# A helical minibinder against a SlyX homolog

We start with an 87-residue minibinder, two helices joined by a loop, lying along a helical stretch of the Protein SlyX homolog from a Gammaproteobacteria bacterium.

The target: MPESPEYLEEKIILLEERQAFQEDTLQKLDDAVSEQQRQIMALEDQLKHLLSQFRKLESSIPDGGSAEDEKPPHY

The starting binder: MSRRERRRRLIRKILADILGILANLDRMIADLEVLREILEEMEEGGDDPELVAAVRDIVRGNKRTFEQIKEFLEAMYEMLEEMLEND

Computed backbone of the complex, before any changes:
Amino acid sequence: MPESPEYLEEKIILLEERQAFQEDTLQKLDDAVSEQQRQIMALEDQLKHLLSQFRKLESSIPDGGSAEDEKPPHY
Amino acid sequence: MSRRERRRRLIRKILADILGILANLDRMIADLEVLREILEEMEEGGDDPELVAAVRDIVRGNKRTFEQIKEFLEAMYEMLEEMLEND
Repeated sequence: MPESPEYLEEKIILLEERQAFQEDTLQKLDDAVSEQQRQIMALEDQLKHLLSQFRKLESSIPDGGSAEDEKPPHY
Repeated sequence: MSRRERRRRLIRKILADILGILANLDRMIADLEVLREILEEMEEGGDDPELVAAVRDIVRGNKRTFEQIKEFLEAMYEMLEEMLEND
């Protein structure tokens, strides 16, 4: 007889095992994606800070014709 | 502290910060390999091929982006080192 109770029970067990594998793998994927998102946000903050530091450096660089940044107020 | 000394100190601070960001980018690229391994596991199980393909594209795009940011920061590092040596 096709689809005996034994056959159906065995198929249900196999499907349940496959579902458990899929759920575990999806959880691993979700965890890894969430971590990557957090790292990207941290990277954005680091780059903003770096840009701020670079702007400070830019304001401290003498222009080619701006030698007068070091001029006579010292006298 | 003189203007020259302040500028050199700022350059060294920026160089140190760039190195920290490069180390973090290396870690982020390594973590993308973890994602790729999870996708291979899903693919071997025959699970959700459309999701696997979509996330694989995101992993490739993110890796490409992080590598481009690294190249830019490495170029900035070299320019700033030259400024420090030529000062």

The first helix supplies most of the interface. Its L10, I11 and I14 gather around the target's L57, while I21, L25 and M28 follow the target from L50 to I40, and I38 and M42 cover the target's L29. In the loop, binder D47 forms a salt bridge with the target's R18. From the second helix, F66, M76 and L80 also reach the target.

All structures and binding outcomes here are model predictions, and experiments might show something different. We compare each mutant with the parent, meaning the best design so far.

## R to K at position 7, D to M at 17, I to Y at 38, M to L at 76

The predicted verdict is a loss. Binder K7 and L76 only graze the target's L57 and F54, where their predecessors packed. Binder M17 trades a hydrogen bond to the target's Q53 for packing, and Y38 keeps the target's K28 but loses L29. Any of these could contribute.

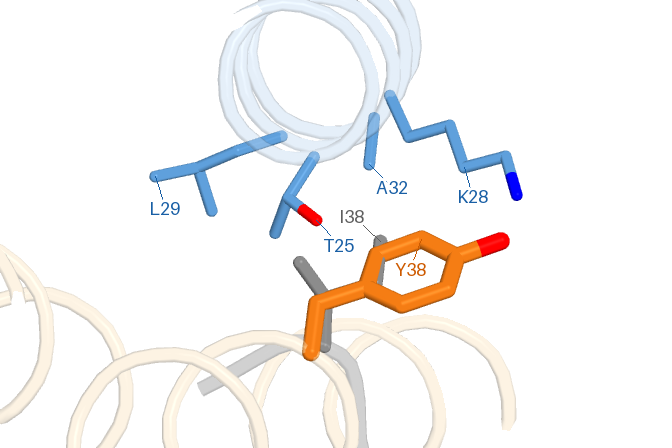
I to Y at binder position 38 near target T25, K28, L29 and A32, with the old side chain gray, the new one orange and the target blue. Here and below, any dashes link polar atoms that lie close in one sampled model; the discussion ignores those that don't recur across predictions.

## R to H at position 3, M to T at 28, M to T at 42, D to Y at 47

This mutant is a predicted regression from the parent. Both threonines are too short to keep the methionines' packing, around the target's I40 and L29. Binder Y47 gives up the salt bridge but settles against the target's Q22, T25 and L26. Losses along the helix may outweigh that new contact.

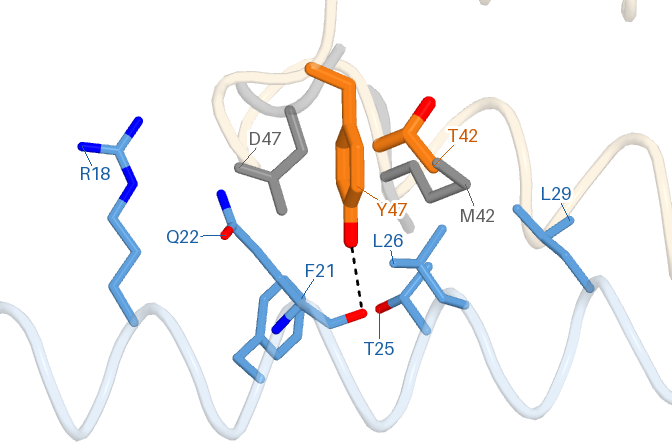
D to Y at binder position 47 and M to T at 42, with target R18, Q22, T25, L26 and L29.

## D to G at position 47

This binder is expected to be comparable to the parent. Glycine has no side chain, so the loop loses its salt bridge to the target's R18 and its side-chain hydrogen bond to Q22. Apparently those interactions add little, perhaps because water competes for them.

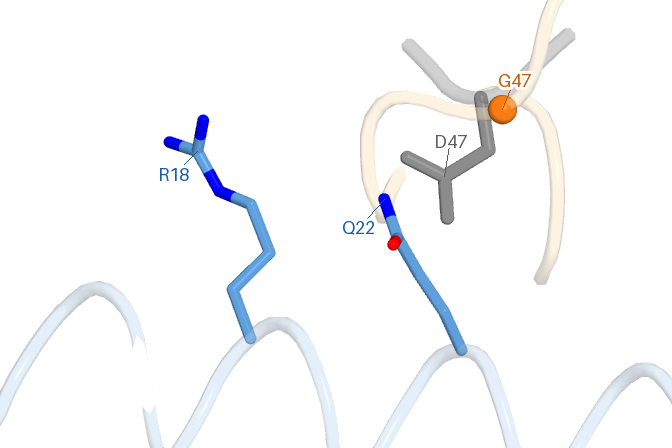
D to G at binder position 47, with target R18 and Q22.

## I to H at position 14, M to S at 28, L to Y at 32, L to I at 35

The computed verdict is a large loss, with no reliable placement on the target. In the parent, binder I14 lies against the target's F54 and L57, and M28 against I40 and L43. Polar replacements plausibly suit those greasy surfaces poorly, though we cannot separate the four mutations.

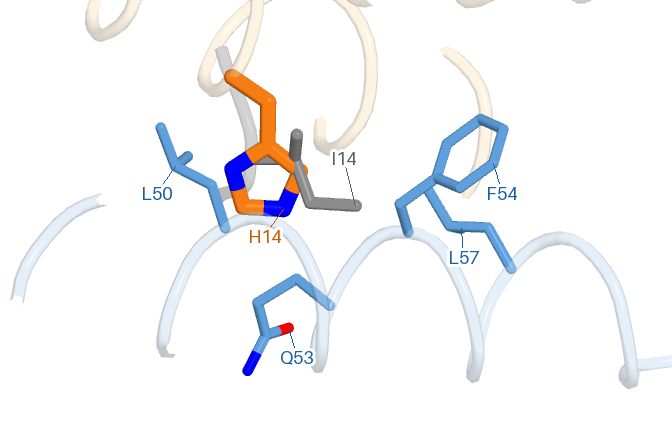
I to H at binder position 14, with target L50, Q53, F54 and L57.

## D to W at position 17

Against the target, the model predicts a step back. The tryptophan packs on the target's Q46, H49 and L50 and hydrogen-bonds to the Q46 backbone, but the bond to Q53 disappears. I infer that a small polar residue suits this site better than a bulky one.

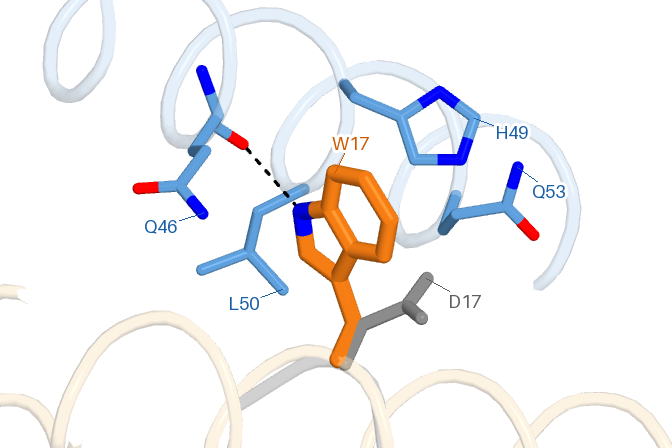
D to W at binder position 17, with target Q46, H49, L50 and Q53.

## R to K at position 3, N to S at 24, D to E at 47, L to F at 51

Predicted binding is on a par with the parent's. Binder S24 loses the hydrogen bond to the target's Q46, and E47 rests on Q22 without a salt bridge. Meanwhile, binder F51 gains packing on the target's L29. These changes may cancel, or each may matter little.

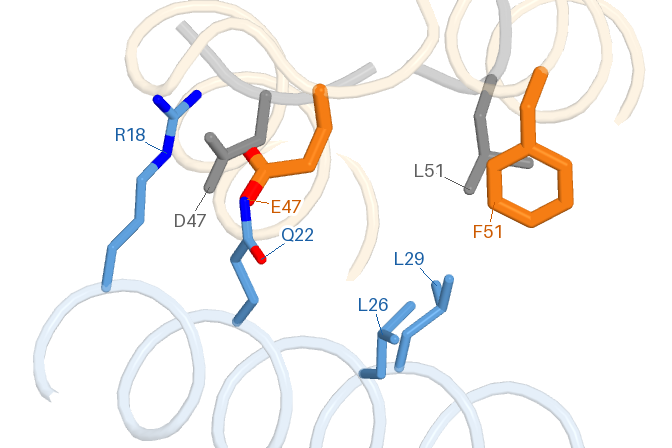
D to E at binder position 47 and L to F at 51, with target R18, Q22, L26 and L29.

## R to H at position 7, L to N at 10, L to V at 32, F to H at 66

The prediction is a heavy loss, and the binder finds no convincing pose. In the parent, R7 and L10 cover the target's L57, while L32 and F66 meet the target's Q36. Shrinking these side chains or making them polar probably weakens both regions at once.

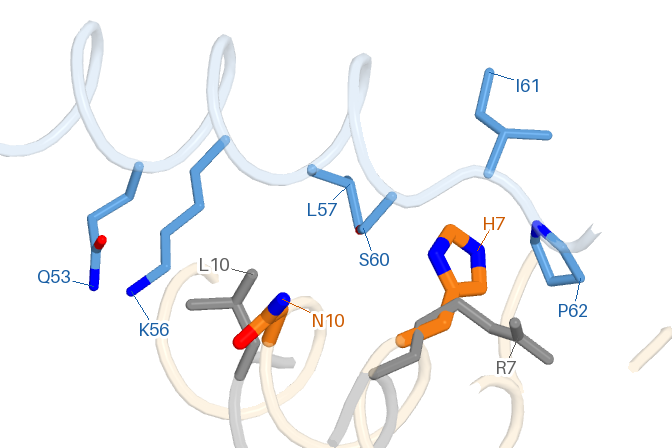
R to H at binder position 7 and L to N at 10, with target Q53, K56, L57, S60, I61 and P62.

## D to M at position 47

This mutant is a predicted improvement and becomes the parent. Methionine abandons the salt bridge to the target's R18 and lies across Q22, T25 and L26. Since glycine was neutral, the benefit likely comes from added nonpolar packing. Tyrosine reached the same residues, but its companion mutations may have masked any benefit.

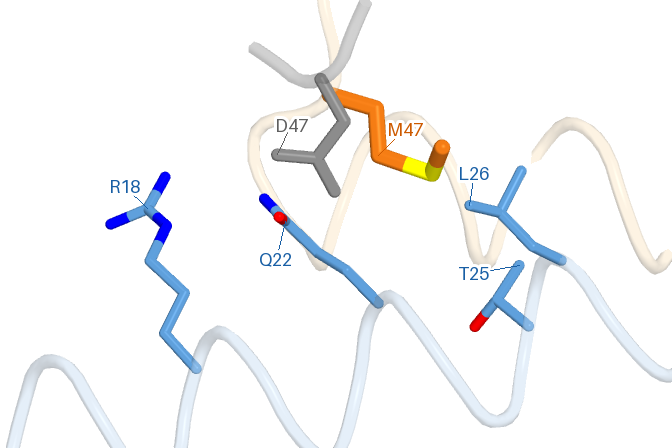
D to M at binder position 47, with target R18, Q22, T25 and L26.

## L to R at position 10, I to L at 21, E to Q at 41, N to Q at 62

We get a much weaker predicted binder. Its R10 hydrogen-bonds to the target's Q53 but brings positive charge beside K56, a possible repulsion. Binder Q41 loses the salt bridge to the target's K28, and Q62 loses a hydrogen bond to the target's Q36. Binder L21 keeps isoleucine's packing partners.

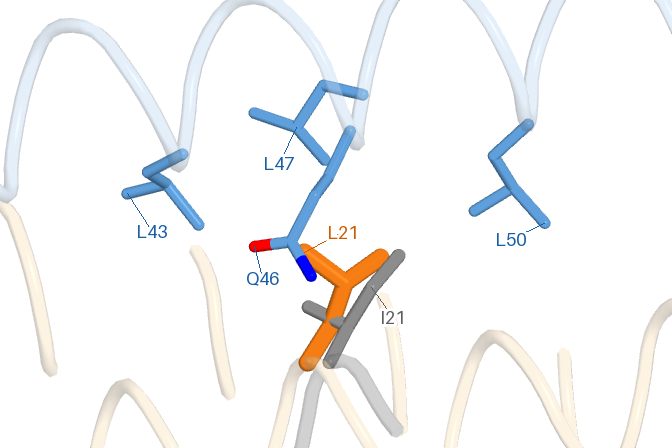
I to L at binder position 21, with target L43, Q46, L47 and L50.

## K to E at position 13, D to S at 17, L to I at 35, G to L at 45

The computed verdict is a gain, and all four mutations carry forward. Binder S17 hydrogen-bonds to the target's Q53, whereas the parent's aspartate had shifted to H49. Binder I35 adds the target's V33 to its contact with A32, and L45 reaches the target's F21. Binder E13 hardly touches the target. Broader nonpolar contact may help, but no mutation can take sole credit.

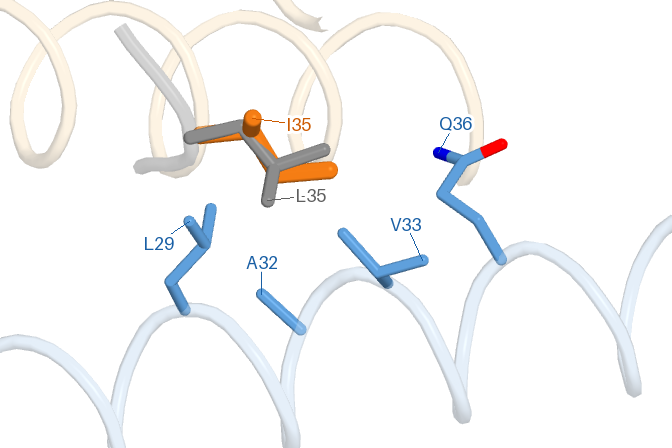
L to I at binder position 35, with target L29, A32, V33 and Q36.

## R to V at position 7, M to Q at 28, L to E at 80, D to Q at 87

The model predicts a sharp regression from our new parent. Binder V7 leaves the target's L57 for S60. Binder Q28 hydrogen-bonds to the target but loses its I40 and L43. Binder E80 sets a charge against the target's aromatic F54, which probably costs favorable contact with water.

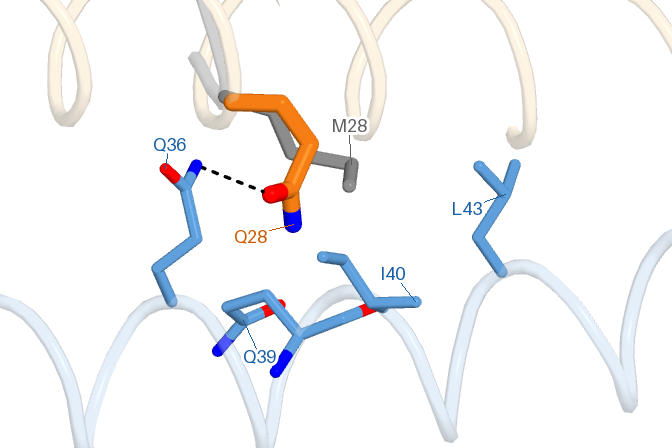
M to Q at binder position 28, with target Q36, Q39, I40 and L43.

## L to I at position 39, E to K at 41, L to G at 45, F to L at 66

This binder is expected to be weaker than the parent. Its I39 loses the target's L29, K41 loses the salt bridge to K28, and G45 only brushes F21. Binder L66 no longer reaches the target's Q36 and I40. Every mutation removes contact, so the cost may be shared.

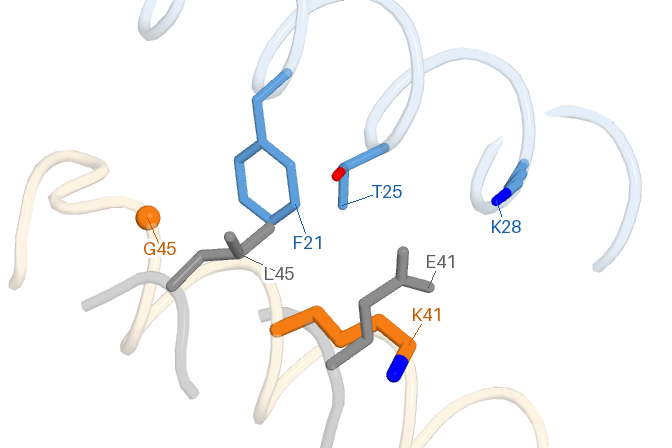
L to G at binder position 45 and E to K at 41, with target F21, T25 and K28.

## I to R at position 21, M to I at 28, L to M at 51, D to A at 87

Here the predicted loss is large, and no dependable pose emerges. The parent's I21 packs on the target's Q46 and L50, so arginine would bring charge into a largely nonpolar stretch. That is my main suspect, though branched isoleucine at binder position 28 could also fit poorly.

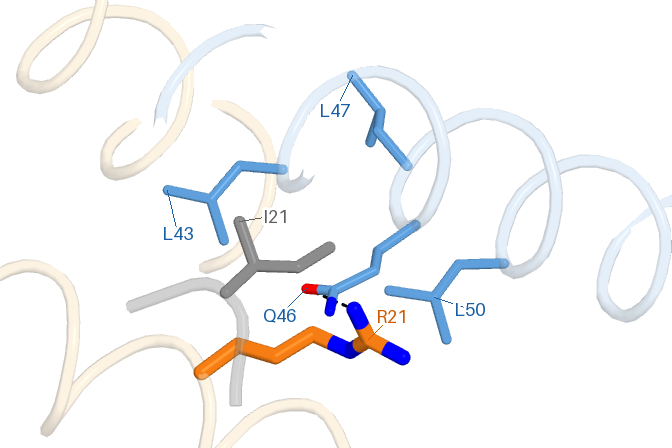
I to R at binder position 21, with target L43, Q46, L47 and L50.

## N to D at position 24, M to A at 28, D to N at 31, I to L at 69

This mutant is a computed improvement and takes over as parent. Binder D24 keeps the hydrogen bond to the target's Q46. Binder N31 removes a negative charge near the target's E35 and bonds to the A32 backbone. Binder A28 gives up the target's I40 and L43, while L69 gains the target's L47. Relieved repulsion and new packing may offset the smaller alanine.

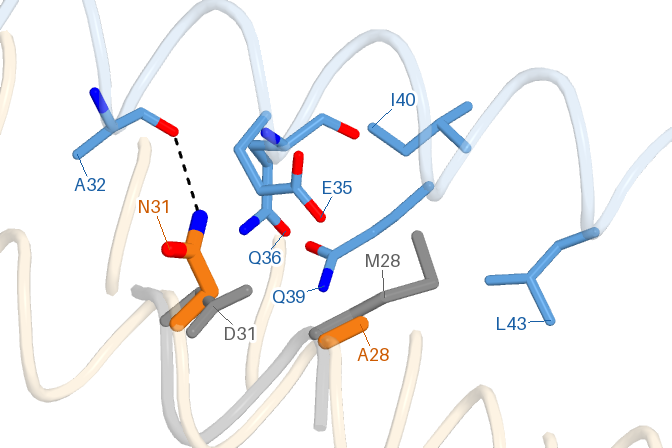
M to A at binder position 28 and D to N at 31, with target A32, E35, Q36, Q39, I40 and L43.

## R to K at position 6, L to R at 25, L to P at 32, L to F at 80

Predicted binding is far weaker, and the pose changes. Binder R25 and P32 lose the leucines' contacts with the target's L43 and Q36. Proline also tends to break helices, which could explain the shift. Binder F80 packs on the target's L51 and F54, but in this altered arrangement.

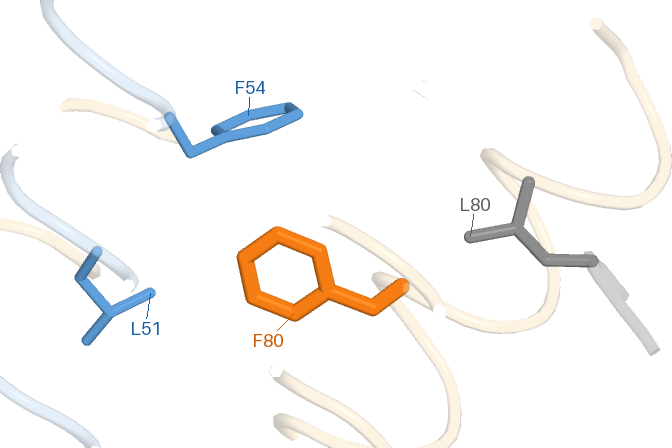
L to F at binder position 80, with target L51 and F54 and the old binder laid onto the new pose.

## I to D at position 58

The predicted verdict is neutral, and we keep the parent. Neither side chain at this second-helix position makes lasting contact with the target, which probably explains why such a drastic chemical change is tolerated.

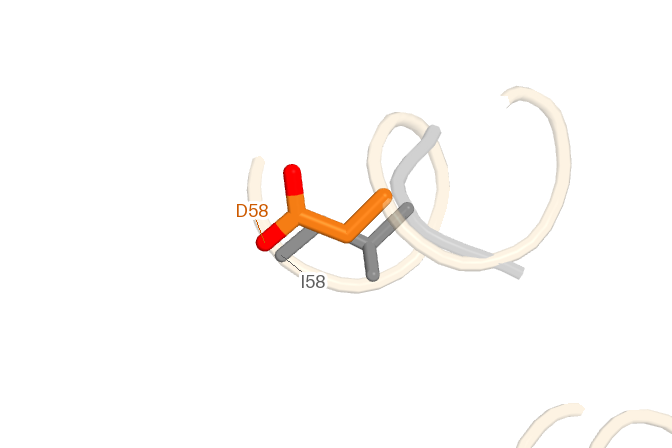
I to D at binder position 58, with no target residue close enough to draw.

## I to V at position 14, L to Y at 32, M to K at 42, L to N at 45

The model shows a steep regression and cannot place the binder with confidence. Valine shortens the side chain facing the target's F54 and L57, tyrosine adds bulk by Q36, and lysine brings charge toward L29. Every mutant replacing binder L32 has fared much worse, though always with other mutations aboard.

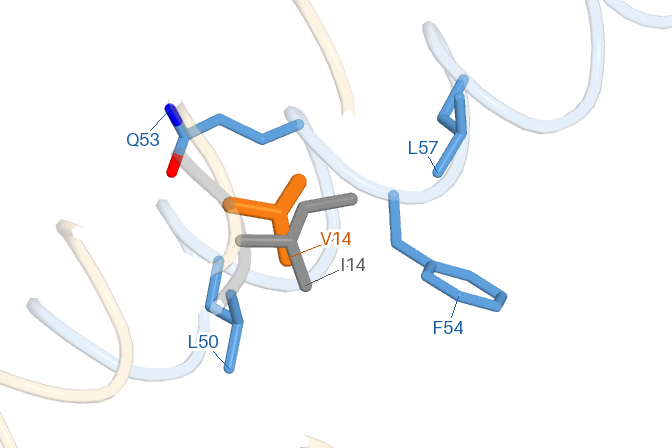
I to V at binder position 14, with target L50, Q53, F54 and L57.

## E to R at position 41

This binder is predicted to roughly match the parent, which we retain. Arginine loses the salt bridge to the target's K28 and the hydrogen bond to T25. That pairing seems dispensable, so the earlier losses involving binder position 41 probably owe more to the accompanying mutations.

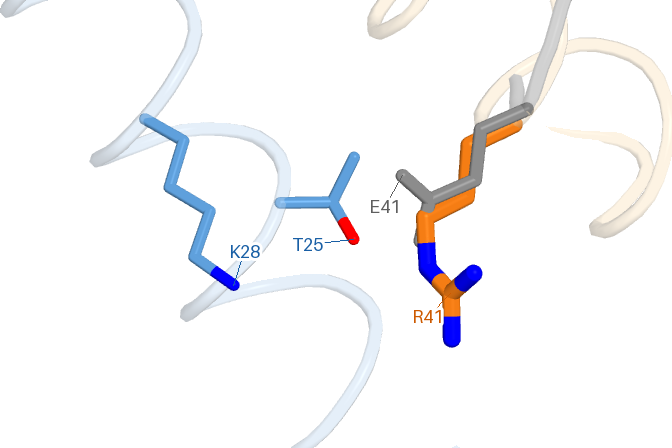
E to R at binder position 41, with target T25 and K28.

## What the predictions favor

The best design overall: MSRRERRRRLIREILASILGILADLDRAIANLEVIREILEEMEELGMDPELVAAVRDIVRGNKRTFEQLKEFLEAMYEMLEEMLEND

It carries E13, S17, D24, A28, N31, I35, L45, M47 and L69. It is predicted to bind far better than the start, with a confidently modelled interface.

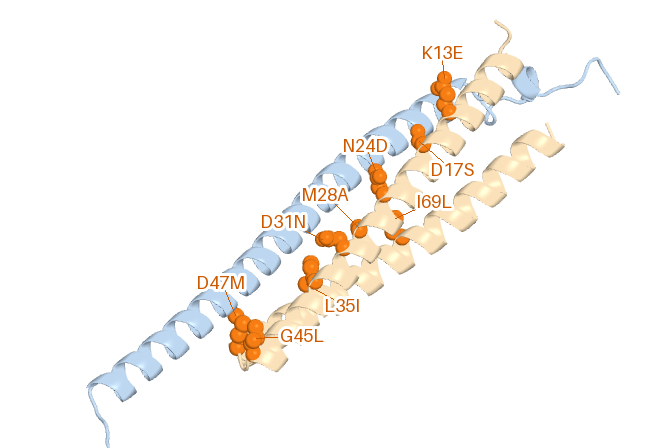
The final complex, with the target pale blue, the binder pale orange and side chains that differ from the start as orange spheres.

The predictions favor a long nonpolar stripe on the binder. Its L10, I11 and I14, with R7, M76 and L80, cover the target's F54 and L57 patch. Binder I18, I21, L25 and L69 meet the target's L43, L47 and L50, while L32 and F66 sit against its Q36. Binder I35, I38, L39 and M42 follow the target from V33 to T25, and flexible M47 extends the stripe to its L26.

Alongside, the predictions favor compact polar side chains: binder S17 for the target's Q53, D24 for Q46, and uncharged N31 beside E35. Alanine is accommodated at binder position 28, while salt bridges from positions 41 and 47 appear optional.

They argue against tryptophan at binder position 17. More tentatively, since the evidence comes from combined mutations, they argue against replacing binder L32, putting proline in the first helix, or placing polar or charged side chains at binder positions 10, 14, 21, 25, 42 and 80.